Student: What surface does this binder cover?

Tutor: A mostly helical face of the W2 domain of Drosophila melanogaster eukaryotic translation initiation factor 5, where hydrophobic and charged side chains lie together. Every structure and outcome here is computed from a modelled interface, not measured.

Student: The target sequence is: DKTEKERIDIFYELVKDKRDKKQLDDVQTHKELVIEAERLDIINKAPLVLAELLFTENIIKDVQKNRPLLLRFTLNNPKAQRYLIGGVEQTVELHKGILMSKVAGIFKLFYDLDILDEAVILEWAQKVSKRHVSKNIAAEIHEKAMPFVLWLKNAEEESSES

The starting minibinder, our first parent sequence, is: MIKRIIEGIRFLIENADSFDADSLRPLLERAKSKASKLKISKRDEEKFLKNYEEGKKIAKSLE

Computed backbone of the complex, before any changes:
Amino acid sequence: DKTEKERIDIFYELVKDKRDKKQLDDVQTHKELVIEAERLDIINKAPLVLAELLFTENIIKDVQKNRPLLLRFTLNNPKAQRYLIGGVEQTVELHKGILMSKVAGIFKLFYDLDILDEAVILEWAQKVSKRHVSKNIAAEIHEKAMPFVLWLKNAEEESSES
Amino acid sequence: MIKRIIEGIRFLIENADSFDADSLRPLLERAKSKASKLKISKRDEEKFLKNYEEGKKIAKSLE
Repeated sequence: DKTEKERIDIFYELVKDKRDKKQLDDVQTHKELVIEAERLDIINKAPLVLAELLFTENIIKDVQKNRPLLLRFTLNNPKAQRYLIGGVEQTVELHKGILMSKVAGIFKLFYDLDILDEAVILEWAQKVSKRHVSKNIAAEIHEKAMPFVLWLKNAEEESSES
Repeated sequence: MIKRIIEGIRFLIENADSFDADSLRPLLERAKSKASKLKISKRDEEKFLKNYEEGKKIAKSLE
């Protein structure tokens, strides 16, 4: 009987194997990863694993390269999107000297690529969570995201003007 | 609609230091694709083009 951690570790090793074999551009690999995440009952948490293995200090490039795979997990799945934000927080924490100043741009990019929905981002912005990173890092990430969050709120108002 | 697209380009321009050319260009082309699907006035089309071209200039400067 496998714990959630053991199931996540199984998924981690599969994704790592596919990455190391340079198979992550392949559609059949994407489908295999979804099936495995469903079989392991960790579909909503899969984005944490993807972020850990795929995102580097060049997350701007990484997310564009891996957009098709990420969308398989995040499209129409707010829970998966919330975990992906956690993965982004962890990536920023790991590379904070490079990425902390880019947080607003990172969120804008994930939004423009349809990987994160407006509603999920606005929900995230309402409360600083310590779930994935330390409290101080989480607070700083929220502060740095504020220009994008404000932009997003203003864009929503204009869209609804009709 | 078109105003939101134009303001999205303004955000990219104002925060260009958070991007590189390889990220800005696809975002600008995505914005152009979304704009091309809209029925908009000549005036709005000119406003879009002005901002799109400014964005492309910035993306080129980051190469």

How would the binder fare with glycine 8 to tryptophan, serine 18 to glutamine and arginine 30 to tyrosine?

Tutor: Gly8 grazes the target's Lys108 and Trp151, Ser18 rests on its Lys102, and Arg30 contacts its Asp112 and forms a salt bridge with its Asp114. The candidate is likely worse than the parent sequence, which stays. No reliable pose emerges, so the cause is unclear.

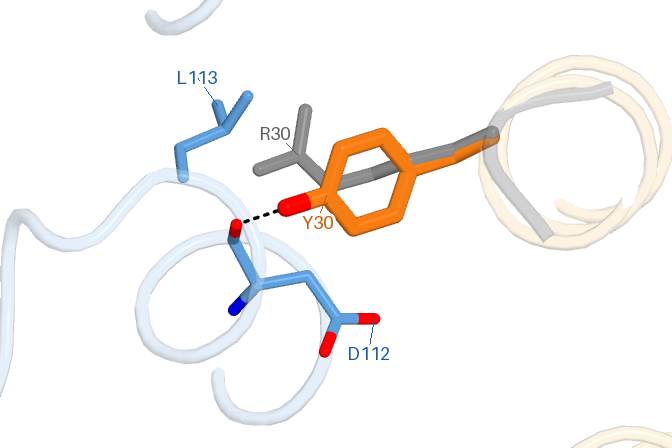
Arginine 30 to tyrosine near target Asp112 and Leu113, with the old binder overlaid on the new pose, the old side chain gray, the new orange and target residues blue. The close-ups each come from a single predicted structure, whose polar contacts are dashed; the description keeps to bonds found in a majority of the models.

Student: How does binding shift, if at all, with asparagine 15 to phenylalanine and phenylalanine 19 to tyrosine?

Tutor: Asn15, in helix 1, has no lasting contact, and Phe19, in the following loop, lies against target Gly105. Predicted binding shifts sharply upward, making this the parent sequence. Phe15 covers target Ala104 and Pro147, while Tyr19 adds target Ile60 and a hydrogen bond to Gly105's backbone. More buried surface probably helps, though neither edit can be credited alone.

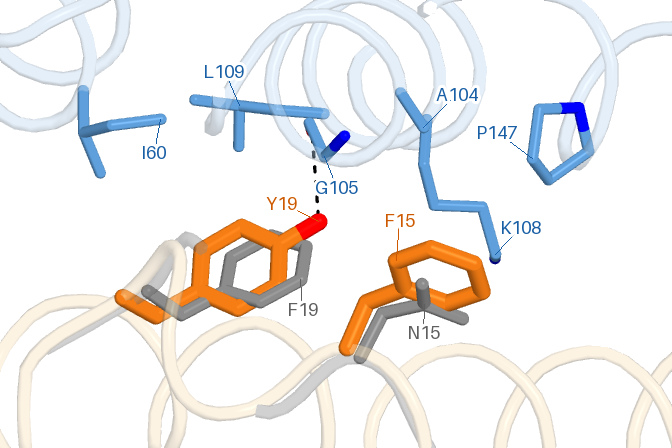
Phenylalanine 19 to tyrosine and asparagine 15 to phenylalanine, with target Ile60, Ala104, Gly105 and Pro147.

Student: Is serine 23 to threonine predicted to be an improvement?

Tutor: Ser23, in helix 2, skims target Ile60, Lys61 and Gln64. Yes, it is a predicted improvement, and carries forward. Thr23 presses against Ile60, plausibly through its added methyl group, and hydrogen-bonds to Gln64.

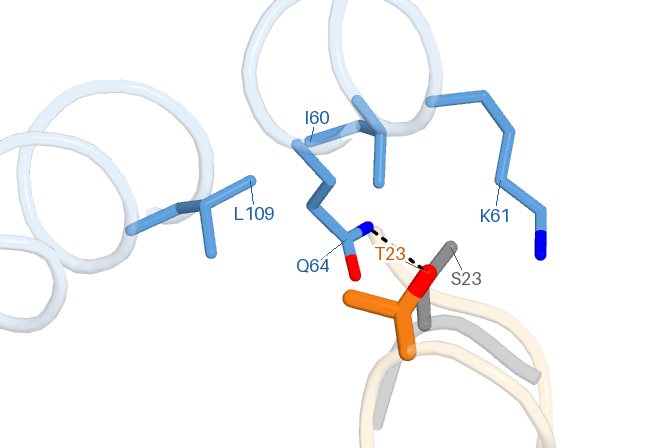
Serine 23 to threonine, with target Ile60, Lys61 and Gln64.

Student: Take glutamate 7 to serine with threonine 23 to serine: enhancing, neutral or detrimental?

Tutor: Glu7 makes a backbone hydrogen bond with target Trp151, and Thr23 has the contacts just described. The prediction is slightly enhancing, and both edits are kept. Ser7 adds another hydrogen bond to Trp151, while Ser23 holds target Gln64 through a backbone hydrogen bond. Since threonine was preferable before, Ser7 probably outweighs the reversal.

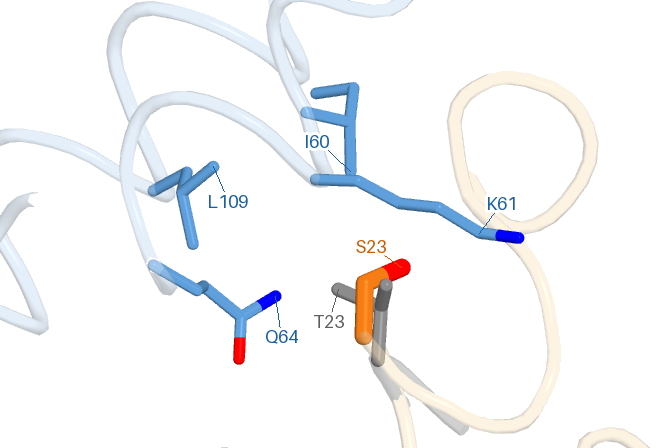
Threonine 23 to serine, with target Ile60, Lys61 and Gln64.

Student: Is binding better after tyrosine 19 to leucine, serine 23 to tyrosine and arginine 30 to histidine, or not?

Tutor: Tyr19 engages the target's Ile60 and Gly105, Ser23 its Gln64, and Arg30 its Asp112 and Asp114. Predicted binding is far worse, so the parent sequence stands. The binder moves, with Tyr23 reaching target Glu57, Ile60, Leu99 and Lys102. Leu19 makes little contact and His30 lacks the salt bridge, and either loss could contribute.

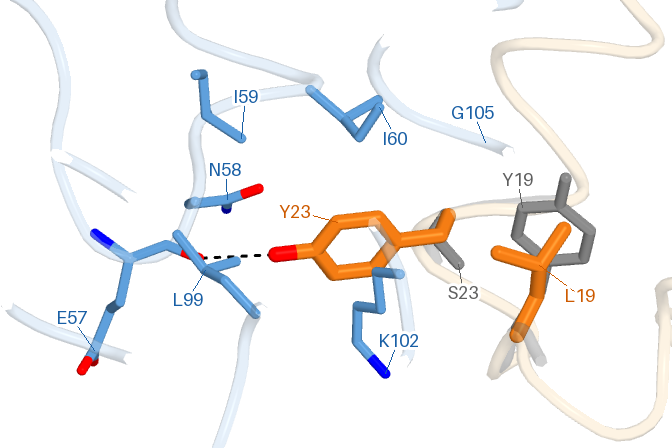
Serine 23 to tyrosine and tyrosine 19 to leucine, overlaid on the new pose, with target Glu57, Ile60, Lys102 and Gly105.

Student: Do proline 26 to methionine, serine 41 to threonine and isoleucine 58 to valine favor or disfavor binding?

Tutor: Pro26, in helix 2, brushes target Gln64, while Ser41 in a loop and Ile58 in helix 3 have no regular target partner. The edits favor predicted binding, and all enter the parent sequence. Met26 lies against target Gln64 and Leu113. Its long, nonpolar side chain is the likeliest cause, since the others remain off the interface, but no candidate isolates it.

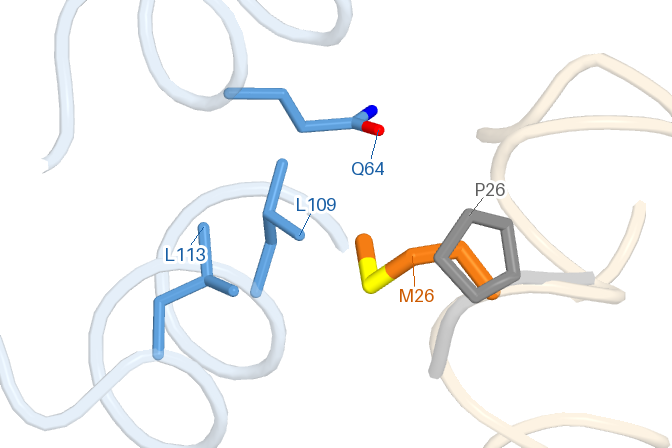
Proline 26 to methionine, with target Gln64, Leu109 and Leu113.

Student: How would the binder fare with phenylalanine 15 to valine, serine 23 to tyrosine and leucine 27 to histidine?

Tutor: Phe15 covers the target's Ala104 and Pro147, Ser23 bonds to its Gln64, and Leu27, in helix 2, meets its Leu109 and Asp112. Likely far worse, so the edits are dropped. The pose is too uncertain to read, though lost hydrophobic packing or crowding by tyrosine is plausible.

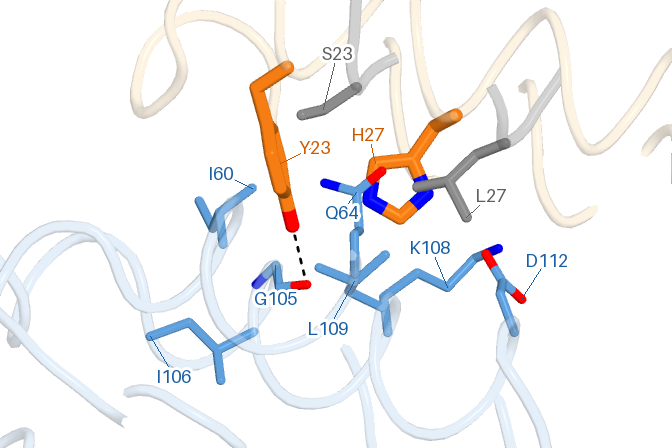
Serine 23 to tyrosine and leucine 27 to histidine, with target Ile60, Gln64, Leu109 and Asp112.

Student: Does binding shift with arginine 4 to asparagine, aspartate 22 to tyrosine and leucine 27 to phenylalanine?

Tutor: Arg4, in helix 1, forms a salt bridge with the target's Glu118, hydrogen-bonds to its Tyr111 and lies along its Trp151 and Ala155. Asp22 grazes target Lys61, and Leu27 meets target Leu109 and Asp112. Predicted binding shifts steeply downward, and nothing is kept. Phe27 retains leucine's partners and Tyr22 stays peripheral, but Asn4 reaches only target Ala155 and Ser159. Losing arginine's length and charge may matter, as may a lost salt bridge between binder Asp20 and target Lys61.

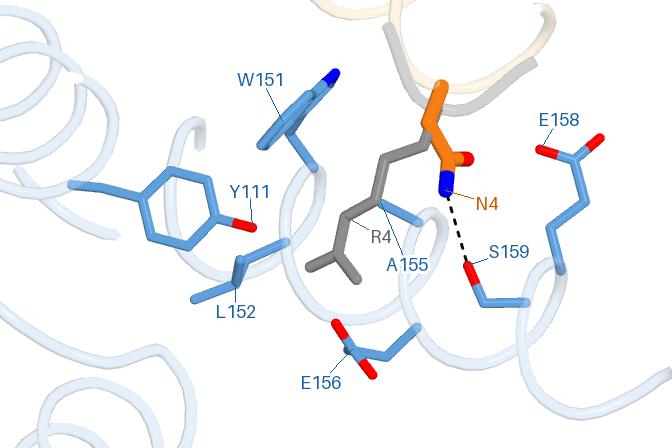
Arginine 4 to asparagine, with target Tyr111, Trp151, Ala155 and Ser159.

Student: Is glutamate 14 to lysine with tyrosine 52 to phenylalanine an improvement?

Tutor: Neither Glu14 in helix 1 nor Tyr52 in helix 3 consistently touches the target. No, it is a predicted step backward, and is set aside. The new residues make no lasting contact either, so there is no direct explanation, although binder Arg4 loses target Tyr111 and binder Phe11 loses target Pro147.

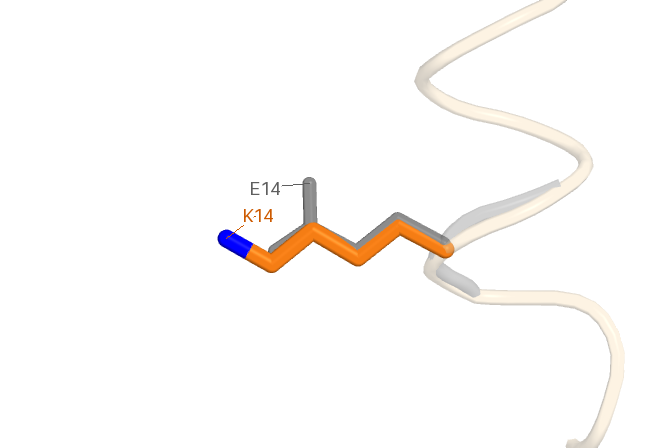
Glutamate 14 to lysine, with no target residue near enough to draw.

Student: How would you classify phenylalanine 11 to tryptophan with aspartate 17 to tyrosine?

Tutor: Phe11, in helix 1, nestles among target Ala104, Lys108, Pro147, Phe148 and Trp151, while Asp17 skims target Lys102. The computed effect is neutral, leaving the parent sequence in place. Trp11 adds target Gly105 and a hydrogen bond to Pro147's backbone, and Tyr17 stays marginal. Binder Ser7 and Phe15 lose some contact, perhaps offsetting the gain.

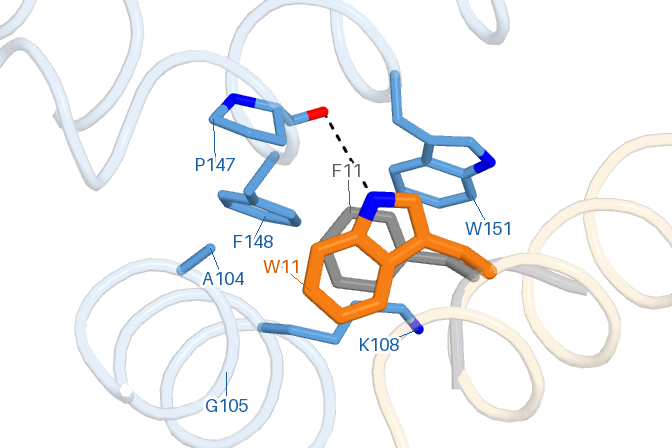
Phenylalanine 11 to tryptophan, with target Lys108, Pro147, Phe148 and Trp151.

Student: Is binding better after serine 18 to threonine and tyrosine 19 to phenylalanine?

Tutor: Ser18 rests on target Lys102, and Tyr19 on target Ile60 and Gly105. Predicted binding is essentially unchanged, so neither is kept. Thr18 spreads onto Ile60 and Gly105, while Phe19 keeps the packing without the hydrogen bond. Either the ring matters more than its hydroxyl, or threonine compensates.

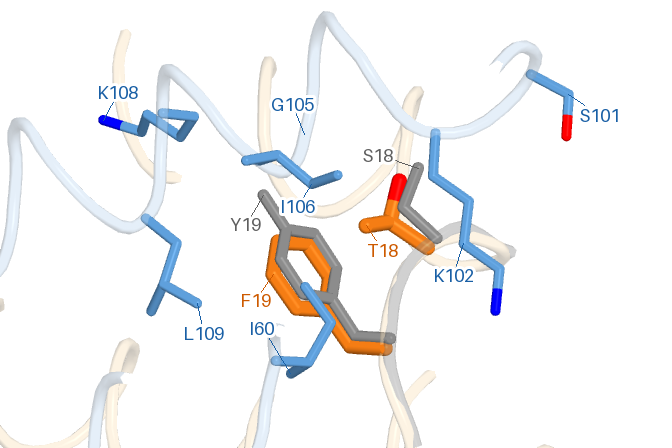
Serine 18 to threonine and tyrosine 19 to phenylalanine, with target Ile60, Lys102 and Gly105.

Student: Do arginine 4 to valine, phenylalanine 11 to tryptophan and serine 18 to tyrosine favor or disfavor binding?

Tutor: Arg4 holds the target's Tyr111 and Glu118, Phe11 sits by its Phe148, and Ser18 touches its Lys102. They are predicted to do neither, and the parent sequence remains. Val4 gives up arginine's polar contacts, but Trp11 bonds to target Pro147, Tyr18 adds target Ala104 and Gly105, and binder Lys34 pairs with target Asp114. Those gains may cover the loss.

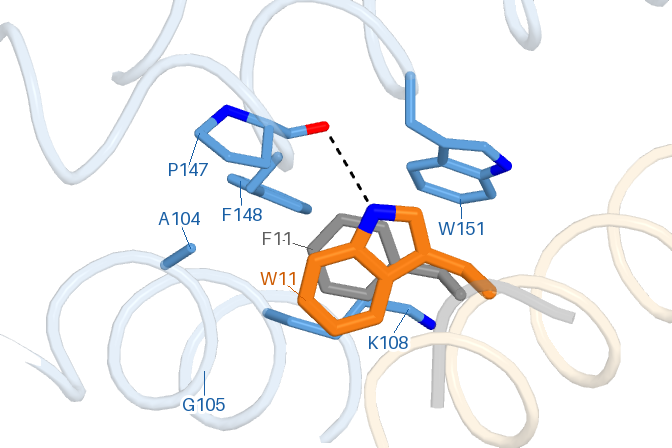
Phenylalanine 11 to tryptophan, with target Ala104, Pro147, Phe148 and Trp151.

Student: How would phenylalanine 11 to tryptophan fare alone?

Tutor: Phe11 already lies against target Pro147, Phe148 and Trp151. Likely on par with the parent sequence, which stays. Trp11 again bonds to Pro147's backbone, and binder Phe15 again loses target Ala104, suggesting that the neighboring rings compete for room.

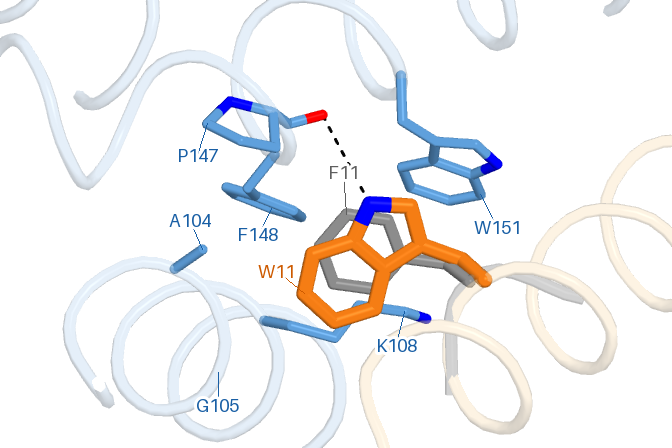
Phenylalanine 11 to tryptophan, with target Ala104, Gly105, Lys108 and Pro147.

Student: How does binding shift, if at all, with arginine 4 to serine and leucine 27 to lysine?

Tutor: Arg4 pairs with target Glu118, and Leu27 leans on target Leu109 and Asp112. Predicted binding shifts far downward, so both are discarded. There is no dependable pose, but removing a salt bridge while placing a charge against a leucine could be costly.

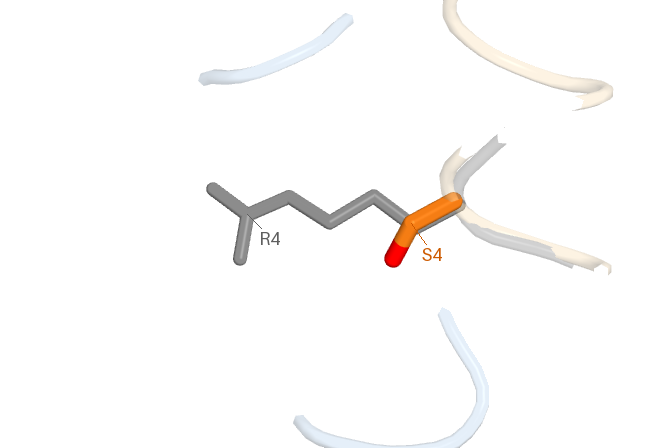
Arginine 4 to serine, overlaid on the new pose, with no target residue near enough to draw.

Student: Are phenylalanine 15 to histidine, alanine 16 to serine and glutamate 45 to lysine an improvement?

Tutor: Only Phe15 steadily touches the target, at its Ala104 and Pro147. No, the prediction is roughly equal, and the parent sequence holds. His15 merely brushes those residues, while Ser16 and Lys45 stay off the interface. The contacts don't explain why the lighter packing costs so little.

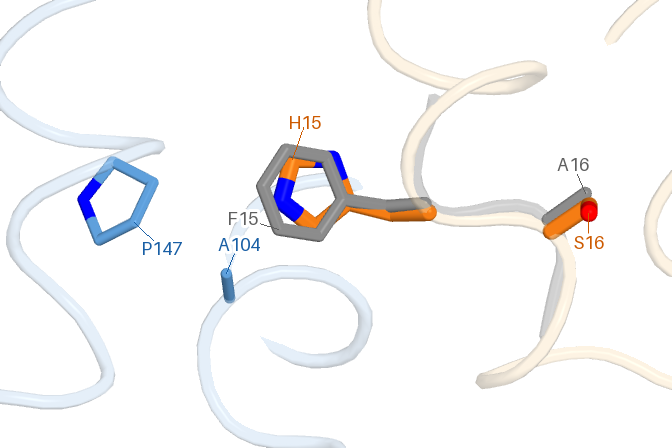
Phenylalanine 15 to histidine and alanine 16 to serine, with target Ala104 and Pro147.

Student: And glycine 8 to leucine with tyrosine 19 to valine: enhancing, neutral or detrimental?

Tutor: Gly8 grazes target Lys108 and Trp151, and Tyr19 covers target Ile60 and Gly105. The prediction is strongly detrimental, and neither carries forward. Without a trustworthy pose, crowding at position 8 and loss of the ring at 19 are only possible explanations.

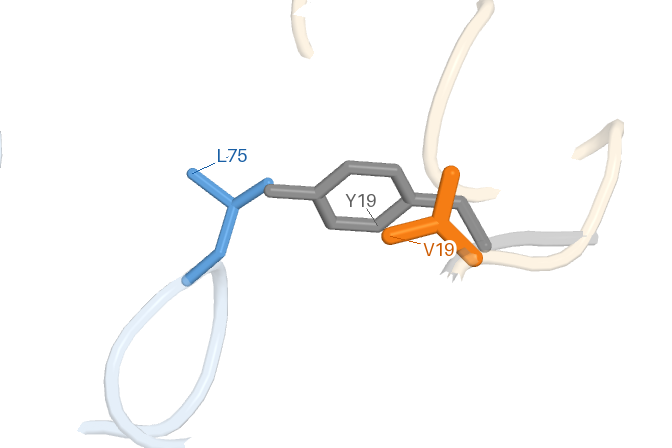
Tyrosine 19 to valine, overlaid on the new pose, with target Leu75.

Student: Which candidate is best overall?

Tutor: The one with binder Ser7, Phe15, Tyr19, Met26, Thr41 and Val58, predicted to bind far better than the start: MIKRIISGIRFLIEFADSYDADSLRMLLERAKSKASKLKITKRDEEKFLKNYEEGKKVAKSLE

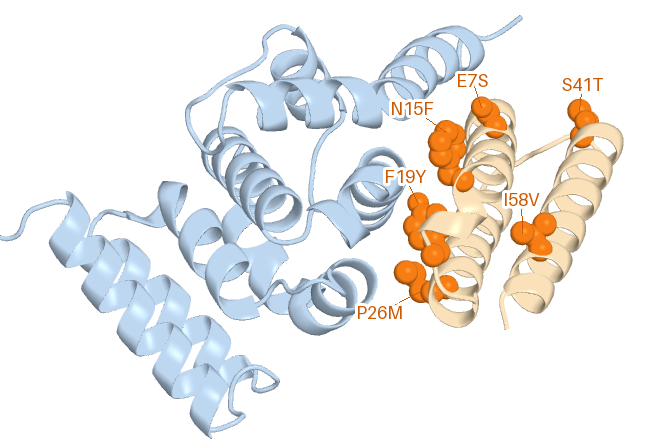
The final complex, with the target pale blue, the binder pale orange and side chains that differ from the start as orange spheres.

Student: So what does this target want from a binder?

Tutor: The predictions favor an aromatic center. Binder position 11 takes phenylalanine or tryptophan beside target Phe148 and Trp151, position 15 phenylalanine or histidine near target Ala104 and Pro147, and position 19 tyrosine or phenylalanine over target Ile60 and Gly105. They also favor nonpolar Met26 and Leu27 against target Leu113 and Leu109.

Polar contacts surround that center. Binder Arg4, Asp20 and Arg30 pair with target Glu118, Lys61 and Asp114, although Arg4 seems replaceable given gains elsewhere. Small hydroxyl side chains at binder positions 7 and 23 reach target Trp151 and Gln64.

The predictions disfavor candidates with bulk at binder position 8, an aliphatic residue at 19, tyrosine at 23, or histidine, lysine or phenylalanine at 27. Each of those comes with other edits, so its individual cost remains uncertain.